# An antibody Fv against the mRNA interferase MqsR

The target is MqsR from Burkholderiaceae, the RNA-cleaving toxin of a bacterial toxin–antitoxin pair. Its site combines a helical surface bearing acidic residues with loops that offer both hydrophobic and charged side chains.

Target sequence: MEKRTPHCKLLRIKALIETGKVRLTTSAVVGARQLGFTEREALDVVMSLTDLDFHKSMTTYADHTIWQDVYRPFTVHGDVYLKLTVIDGVLIVSFKER

Starting Fv: VH: QVQLQESGPGLVKPSETLSLTCTVSGGSSLRPSDLFGWIRQPPGKGLEWIGSIYFSGSTYYNPSLKSRVTISVDTSKNQFSLKMNSMTAADTAVYYCARLAKHLQNLLTGLISPIFVYWGQGTLVTVSS VL: QSALTQPPSVSGAPGQRVAISCTGSSANIGAGVGVHWYQQLPRTAPKLLIYGNSKRLSGVPDRFSGSQSGTSASLVITGLQPEDEADYFCQSSDVSLNAVVFGTGTKVTVL

Predicted structure:
Amino acid sequence: MEKRTPHCKLLRIKALIETGKVRLTTSAVVGARQLGFTEREALDVVMSLTDLDFHKSMTTYADHTIWQDVYRPFTVHGDVYLKLTVIDGVLIVSFKER
Amino acid sequence: QVQLQESGPGLVKPSETLSLTCTVSGGSSLRPSDLFGWIRQPPGKGLEWIGSIYFSGSTYYNPSLKSRVTISVDTSKNQFSLKMNSMTAADTAVYYCARLAKHLQNLLTGLISPIFVYWGQGTLVTVSS
Amino acid sequence: QSALTQPPSVSGAPGQRVAISCTGSSANIGAGVGVHWYQQLPRTAPKLLIYGNSKRLSGVPDRFSGSQSGTSASLVITGLQPEDEADYFCQSSDVSLNAVVFGTGTKVTVL
Repeated sequence: MEKRTPHCKLLRIKALIETGKVRLTTSAVVGARQLGFTEREALDVVMSLTDLDFHKSMTTYADHTIWQDVYRPFTVHGDVYLKLTVIDGVLIVSFKER
Repeated sequence: QVQLQESGPGLVKPSETLSLTCTVSGGSSLRPSDLFGWIRQPPGKGLEWIGSIYFSGSTYYNPSLKSRVTISVDTSKNQFSLKMNSMTAADTAVYYCARLAKHLQNLLTGLISPIFVYWGQGTLVTVSS
Repeated sequence: QSALTQPPSVSGAPGQRVAISCTGSSANIGAGVGVHWYQQLPRTAPKLLIYGNSKRLSGVPDRFSGSQSGTSASLVITGLQPEDEADYFCQSSDVSLNAVVFGTGTKVTVL
């Protein structure tokens, strides 16, 4: 399922990251590094997101109750496809070249 | 590879209007959220921000130039343009277009500021009779 | 809105350390919006070196470093190389004017 509104507000996402309640999947860490970001710098990209960067929200294939928000920011290392969700904290699922 | 190219006249007479175009090529189609800017540099001098535009058409101008500057987009051509009225010798400069990224340094302030990531090669505009 | 103030020039021998100051106000650097640094080689467009006070762009040598304190920022080049001879500009935003501001520029000369 898809929708054109964020499932979680950026203010909440950023507050969770600020308090350290964030992790990245292995694929997100690798994708960020391939673009030239350290893990910390990838988190700084998320902290710089605005609502204008939002693309869509979508459910996972395996569980239609889990929503993932997709952002497509332009960064210092070019265009990024960024997918995240909030479960117990922020999980950055994808961070790659758009 | 995203590329930016300035085009327009190299010579403008005093009191006339400068018109420049920046063509964005390479990469994906531009989106309304894409942010661009115009910057100028008088020969041997520093950089001055002229203004910025989202590809959606929302504009931001240097207050000292705002009264005579218009920035616009042509989405069908992947272009944005600068129009500057009432040119004088003081406006002689190299004019650059650039693609901007947004930056948040401190969550507590929430302030977003631009970074000039990709620059065109620049075009010299001389104001002379 | 005045430009950010930089020294007009600094110089050093190869291998030495040079520092470039960038002085603003509480309305720009002091507001914590971040400072970015650009290198401009002769007859070329500026190129981003450092963003967000201290973050090096991919491919920028680690002899370049940036910092910010109060209303000022600094770019430091250690182990100065002949290819570092260029103009350097700081850039921030002024929150009171809602405007981008650039520094006055510093020419680095390698002796």

Binder residues carry H: for the heavy chain or L: for the light chain, and target residues have no prefix. Numbering runs sequentially along each chain, not by an antibody scheme. All structures and outcomes here are computed predictions, untested by experiment. Each mutant is built on and compared with the baseline, the best design so far.

## 1. H:alanine 101 to isoleucine

The model says that isoleucine here greatly weakens the interface, so alanine stays. H:Ala101, in CDR-H3, rests against Phe74 and Thr75, whereas the mutant cannot be placed reliably on the target. The space probably suits a methyl group and excludes a branched side chain.

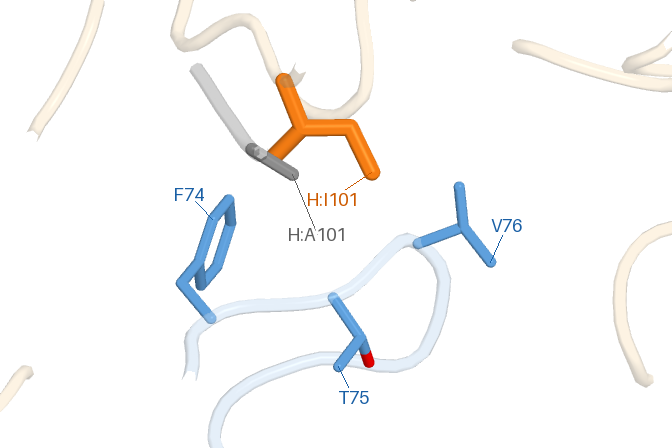
H:alanine 101 to isoleucine, with the old side chain gray, the new one orange, and target residues Phe74, Thr75 and Val76 blue. Each close-up shows one of several predicted models, with close polar atoms joined by dashes; the text counts only contacts that most of the models share.

## 2. H:serine 33 to leucine

This mutant, assessed against the target, shows a large loss in predicted affinity and is dropped. H:Ser33, in CDR-H1, lies against Leu52. Pairing two leucines is chemically reasonable, but no dependable complex emerges, which suggests that hydrophobic bulk fits poorly here.

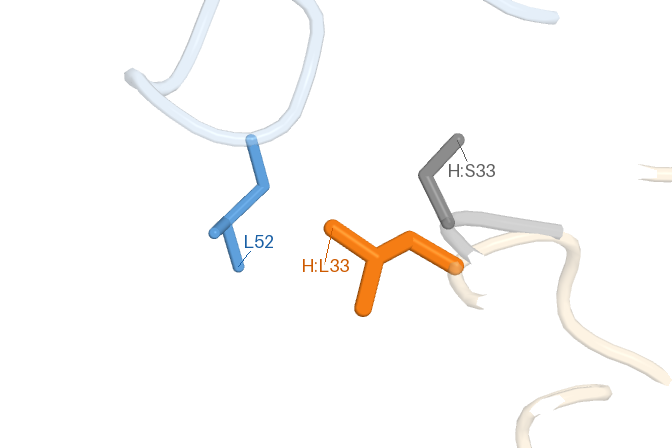
H:serine 33 to leucine, beside target Leu52.

## 3. H:leucine 104 to alanine

Introduce alanine at this CDR-H3 position and predicted binding improves. H:Leu104 presses against Met47 and Ser48, while its backbone hydrogen-bonds to Ser48. Alanine gives up the packing and keeps the bond. The leucine may cost more in crowding than it earns in contact, and H:Ala104 enters the baseline.

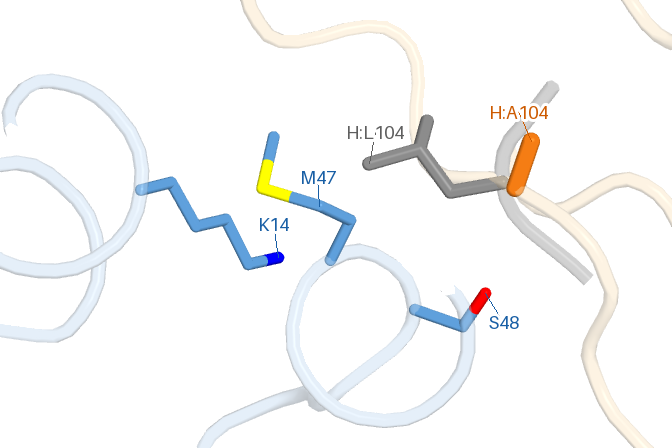
H:leucine 104 to alanine, with target Lys14, Met47 and Ser48.

## 4. H:alanine 101 to glutamine

Should the binder carry glutamine here, its affinity is expected to fall sharply. Alanine's fit against Phe74 and Thr75 again gives way to an uncertain binding geometry, and the baseline stands. Since a flexible polar residue fails as the hydrophobic one does, size is the likely obstacle.

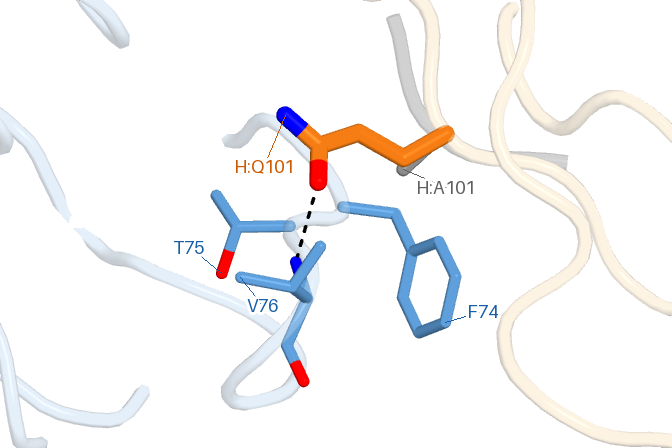
H:alanine 101 to glutamine, with target Phe74, Thr75 and Val76.

## 5. H:histidine 103 to tyrosine

According to the model, tyrosine at this CDR-H3 position strengthens the interface, and it is carried forward. H:His103 hydrogen-bonds through its backbone to Ser48, while tyrosine only grazes Asp44 and Ser48.

Elsewhere, H:Leu107 gains packing against Ala15 and a hydrogen bond from its own backbone to Glu18, although H:Ser33 loses a bond to the backbone of Leu52. The benefit may therefore be indirect, arising from how the loop settles on the helical surface.

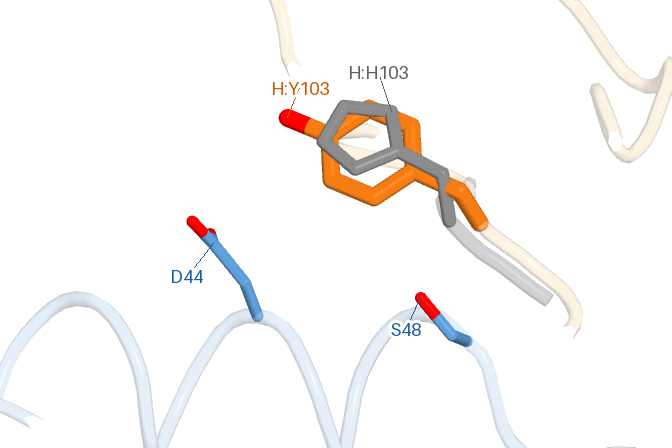
H:histidine 103 to tyrosine, near target Asp44 and Ser48.

## 6. L:lysine 55 to serine

The serine mutant shows a gain in computed affinity and becomes the baseline. L:Lys55, in CDR-L2, lies along Glu41 and forms a salt bridge with Asp44. Serine loses the bridge but stays against Glu41 and hydrogen-bonds to it. A short hydroxyl side chain is less costly to immobilize than lysine, which may explain why the exchange pays even beside acidic residues.

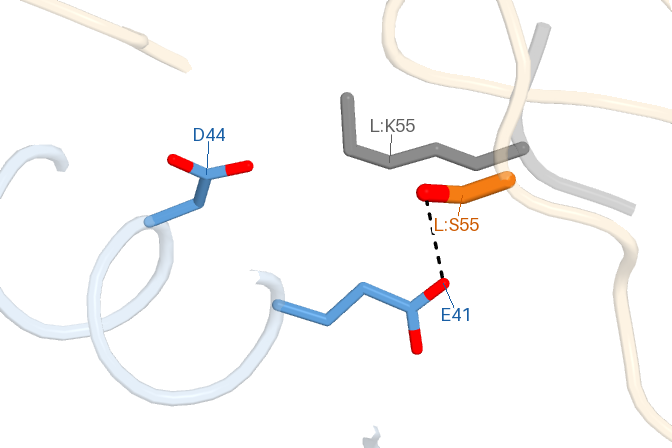
L:lysine 55 to serine, with target Glu41 and Asp44.

## 7. H:arginine 31 to asparagine

Put asparagine at this CDR-H1 position and there is no real shift in predicted binding, so arginine remains. H:Arg31 forms a salt bridge with Asp79 and a hydrogen bond to the backbone of Arg72, but brings its positive charge close to Arg72 and Arg98. Asparagine simply hydrogen-bonds to Arg72. Lost attraction and relieved repulsion plausibly cancel.

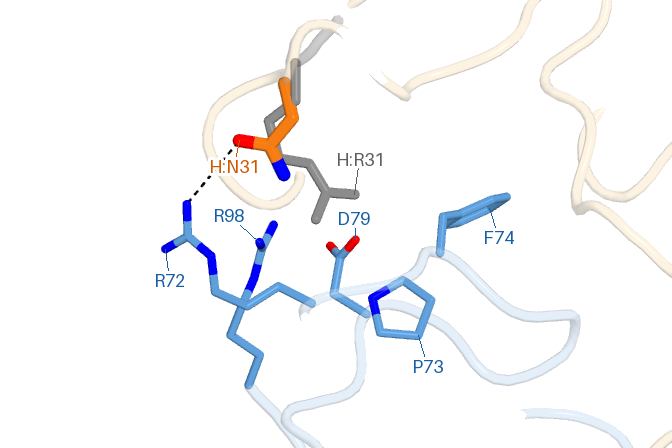
H:arginine 31 to asparagine, with target Arg72, Asp79 and Arg98.

## 8. H:serine 33 to leucine

Should the present baseline carry this leucine, its modelled affinity falls, and serine is kept. This time the mutant has a defined position, with leucine touching Leu52 just as serine does. The contacts do not explain the loss, but leucine is unfavorable in both backgrounds.

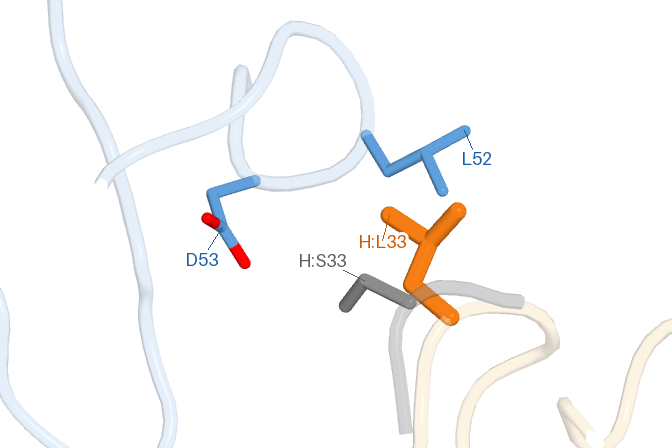
H:serine 33 to leucine, beside target Leu52 and Asp53.

## 9. H:tyrosine 118 to tryptophan

The model says that tryptophan at the end of CDR-H3 leaves the interface about as strong as before. Either aromatic side chain sits against Phe74. The larger ring system apparently finds nothing more to use, and the baseline keeps tyrosine.

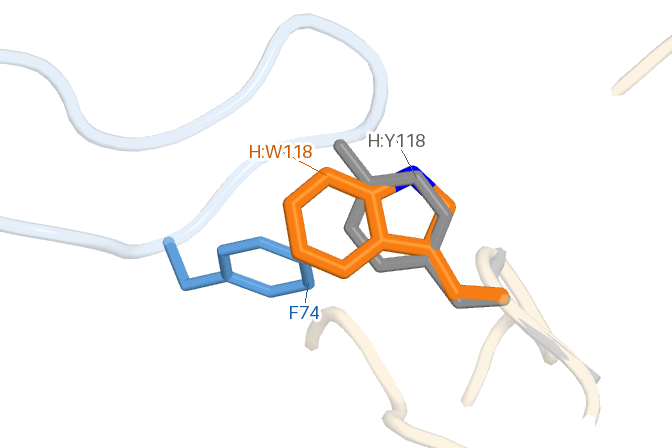
H:tyrosine 118 to tryptophan, beside target Phe74.

## 10. H:arginine 31 to lysine

The lysine mutant shows essentially no change in predicted affinity and is not adopted. It preserves the salt bridge with Asp79 and leans on Arg72, without arginine's hydrogen bond or its close approach to like charges. L:Leu57 also loses contact with Val76. These small gains and losses seem to balance.

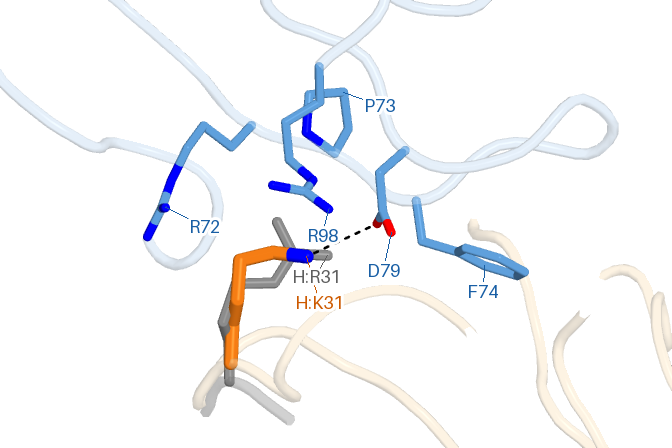
H:arginine 31 to lysine, with target Arg72, Asp79 and Arg98.

## 11. H:serine 28 to leucine

Introduce leucine at this CDR-H1 position and computed binding hardly moves, leaving the baseline unchanged. Serine only brushes Asp79 and Arg98, whereas leucine makes fuller contact with both. Nonpolar surface laid against charged residues probably earns little.

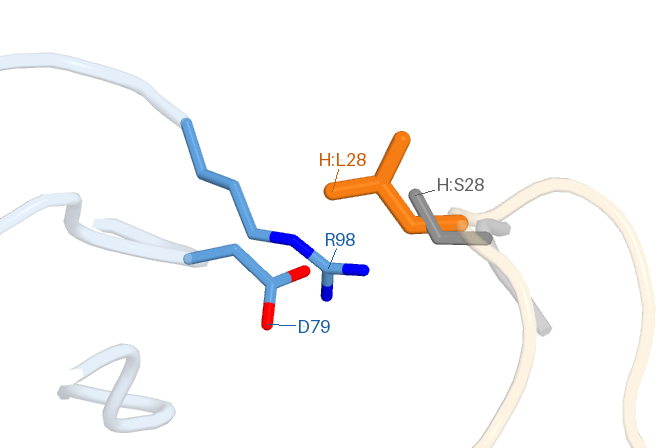
H:serine 28 to leucine, near target Asp79 and Arg98.

## 12. H:tyrosine 103 to arginine

Should arginine replace this tyrosine, affinity is predicted to drop steeply, so tyrosine stays. H:Tyr103 lightly touches Asp44 and Ser48. Arginine only skims Ser48 and, despite its charge, makes no salt bridge with Asp44.

The backbone bond from H:Leu107 to Glu18, which arrives with tyrosine, disappears, as does the contact of framework residue L:Leu48 with Val76. This supports the inference that the position influences how the rest of the binder is seated.

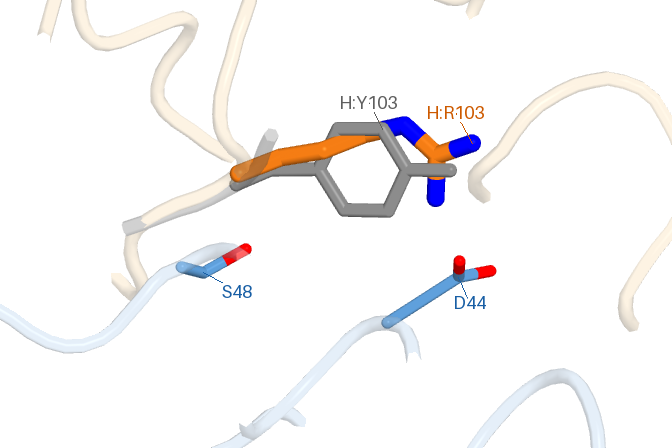
H:tyrosine 103 to arginine, near target Asp44 and Ser48.

## 13. H:lysine 102 to asparagine

In the model, asparagine at this CDR-H3 position leaves the strength of the interface roughly intact. Lysine lies against Thr50 and pairs with Asp53, while asparagine has only glancing contact with Ser48 and Thr50. The salt bridge seems to add little overall, perhaps because water competes for the charges. The baseline retains lysine.

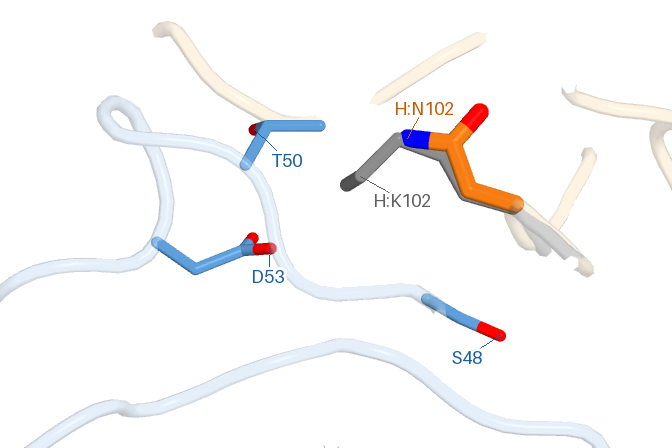
H:lysine 102 to asparagine, with target Ser48, Thr50 and Asp53.

## 14. H:serine 33 to asparagine

Assessed against the target, this mutant has about the same predicted affinity as the baseline, which stands. Asparagine keeps serine's contact with Leu52 and adds a hydrogen bond to Asp53, without evident benefit. Because it approaches leucine in size, its acceptance suggests that polarity matters here.

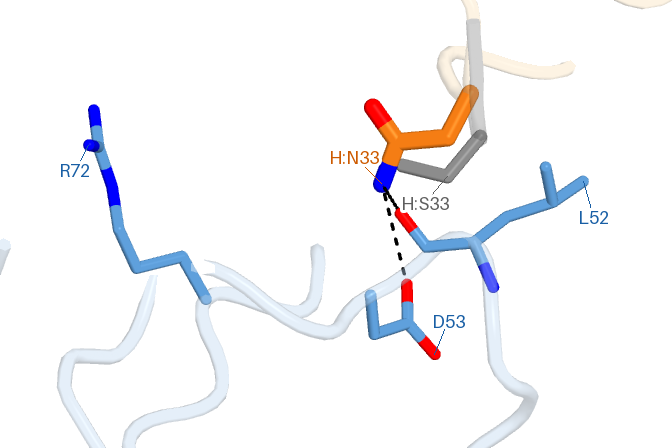
H:serine 33 to asparagine, with target Leu52, Asp53 and Arg72.

## 15. H:aspartate 34 to serine

Place serine at this CDR-H1 position and modelled binding holds about steady, so the substitution is not kept. Aspartate just reaches Phe74, and serine has no lasting target contact. The salt bridge between H:Arg99 and Asp79 also disappears, suggesting that it is dispensable or that its loss is offset.

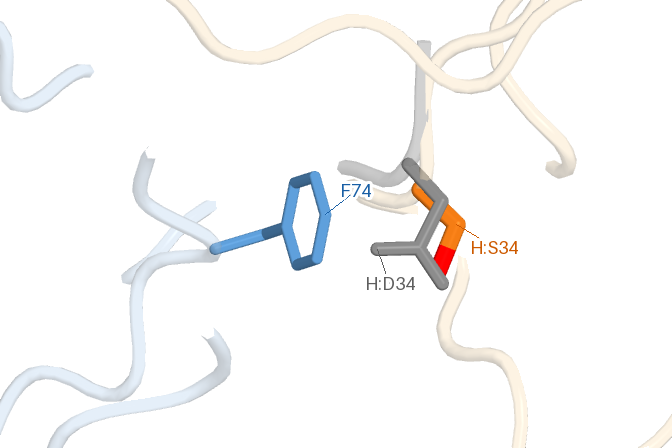
H:aspartate 34 to serine, near target Phe74.

## The resulting design

The best design combines H:leucine 104 to alanine, H:histidine 103 to tyrosine and L:lysine 55 to serine. It is predicted to bind far better than the starting Fv, and its interface is modelled with confidence.

Final Fv: VH: QVQLQESGPGLVKPSETLSLTCTVSGGSSLRPSDLFGWIRQPPGKGLEWIGSIYFSGSTYYNPSLKSRVTISVDTSKNQFSLKMNSMTAADTAVYYCARLAKYAQNLLTGLISPIFVYWGQGTLVTVSS VL: QSALTQPPSVSGAPGQRVAISCTGSSANIGAGVGVHWYQQLPRTAPKLLIYGNSSRLSGVPDRFSGSQSGTSASLVITGLQPEDEADYFCQSSDVSLNAVVFGTGTKVTVL

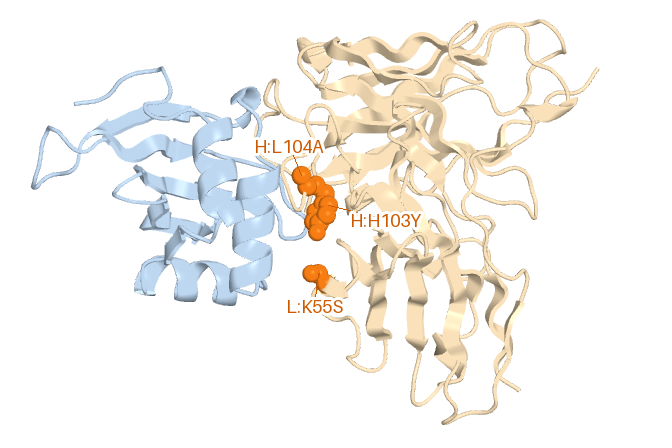
The whole final complex, with the target pale blue, the binder pale orange and the side chains that differ from the start as orange spheres.

## What MqsR asks of a binder

The predictions favor a hydrophobic cover over the target loop from Phe74 to Val76. H:Val117, H:Tyr118 and H:Arg99 meet Phe74, while H:Ile115, H:Val117, L:Leu48, L:Tyr51 and L:Leu57 surround Val76. Of these, only H:Tyr118 is varied, and tryptophan serves about equally. Against the same loop, H:Ala101 appears to need its small size.

On the helical surface, the predictions favor a small residue at H:104 that keeps its backbone bond to Ser48, and a short hydrogen-bonding residue at L:55 facing Glu41. They also favor tyrosine at H:103, with H:Leu107 lying against Leu11, Lys14, Ala15 and Glu18. Beside Leu52, H:33 suits a compact polar side chain, either serine or asparagine.

Charge pairing appears to count for less, since the salt bridges of H:Arg31, H:Lys102 and L:Lys55 can each be given up without a predicted penalty. The choices to avoid, by these predictions, are larger side chains at H:101, leucine at H:33 and arginine at H:103.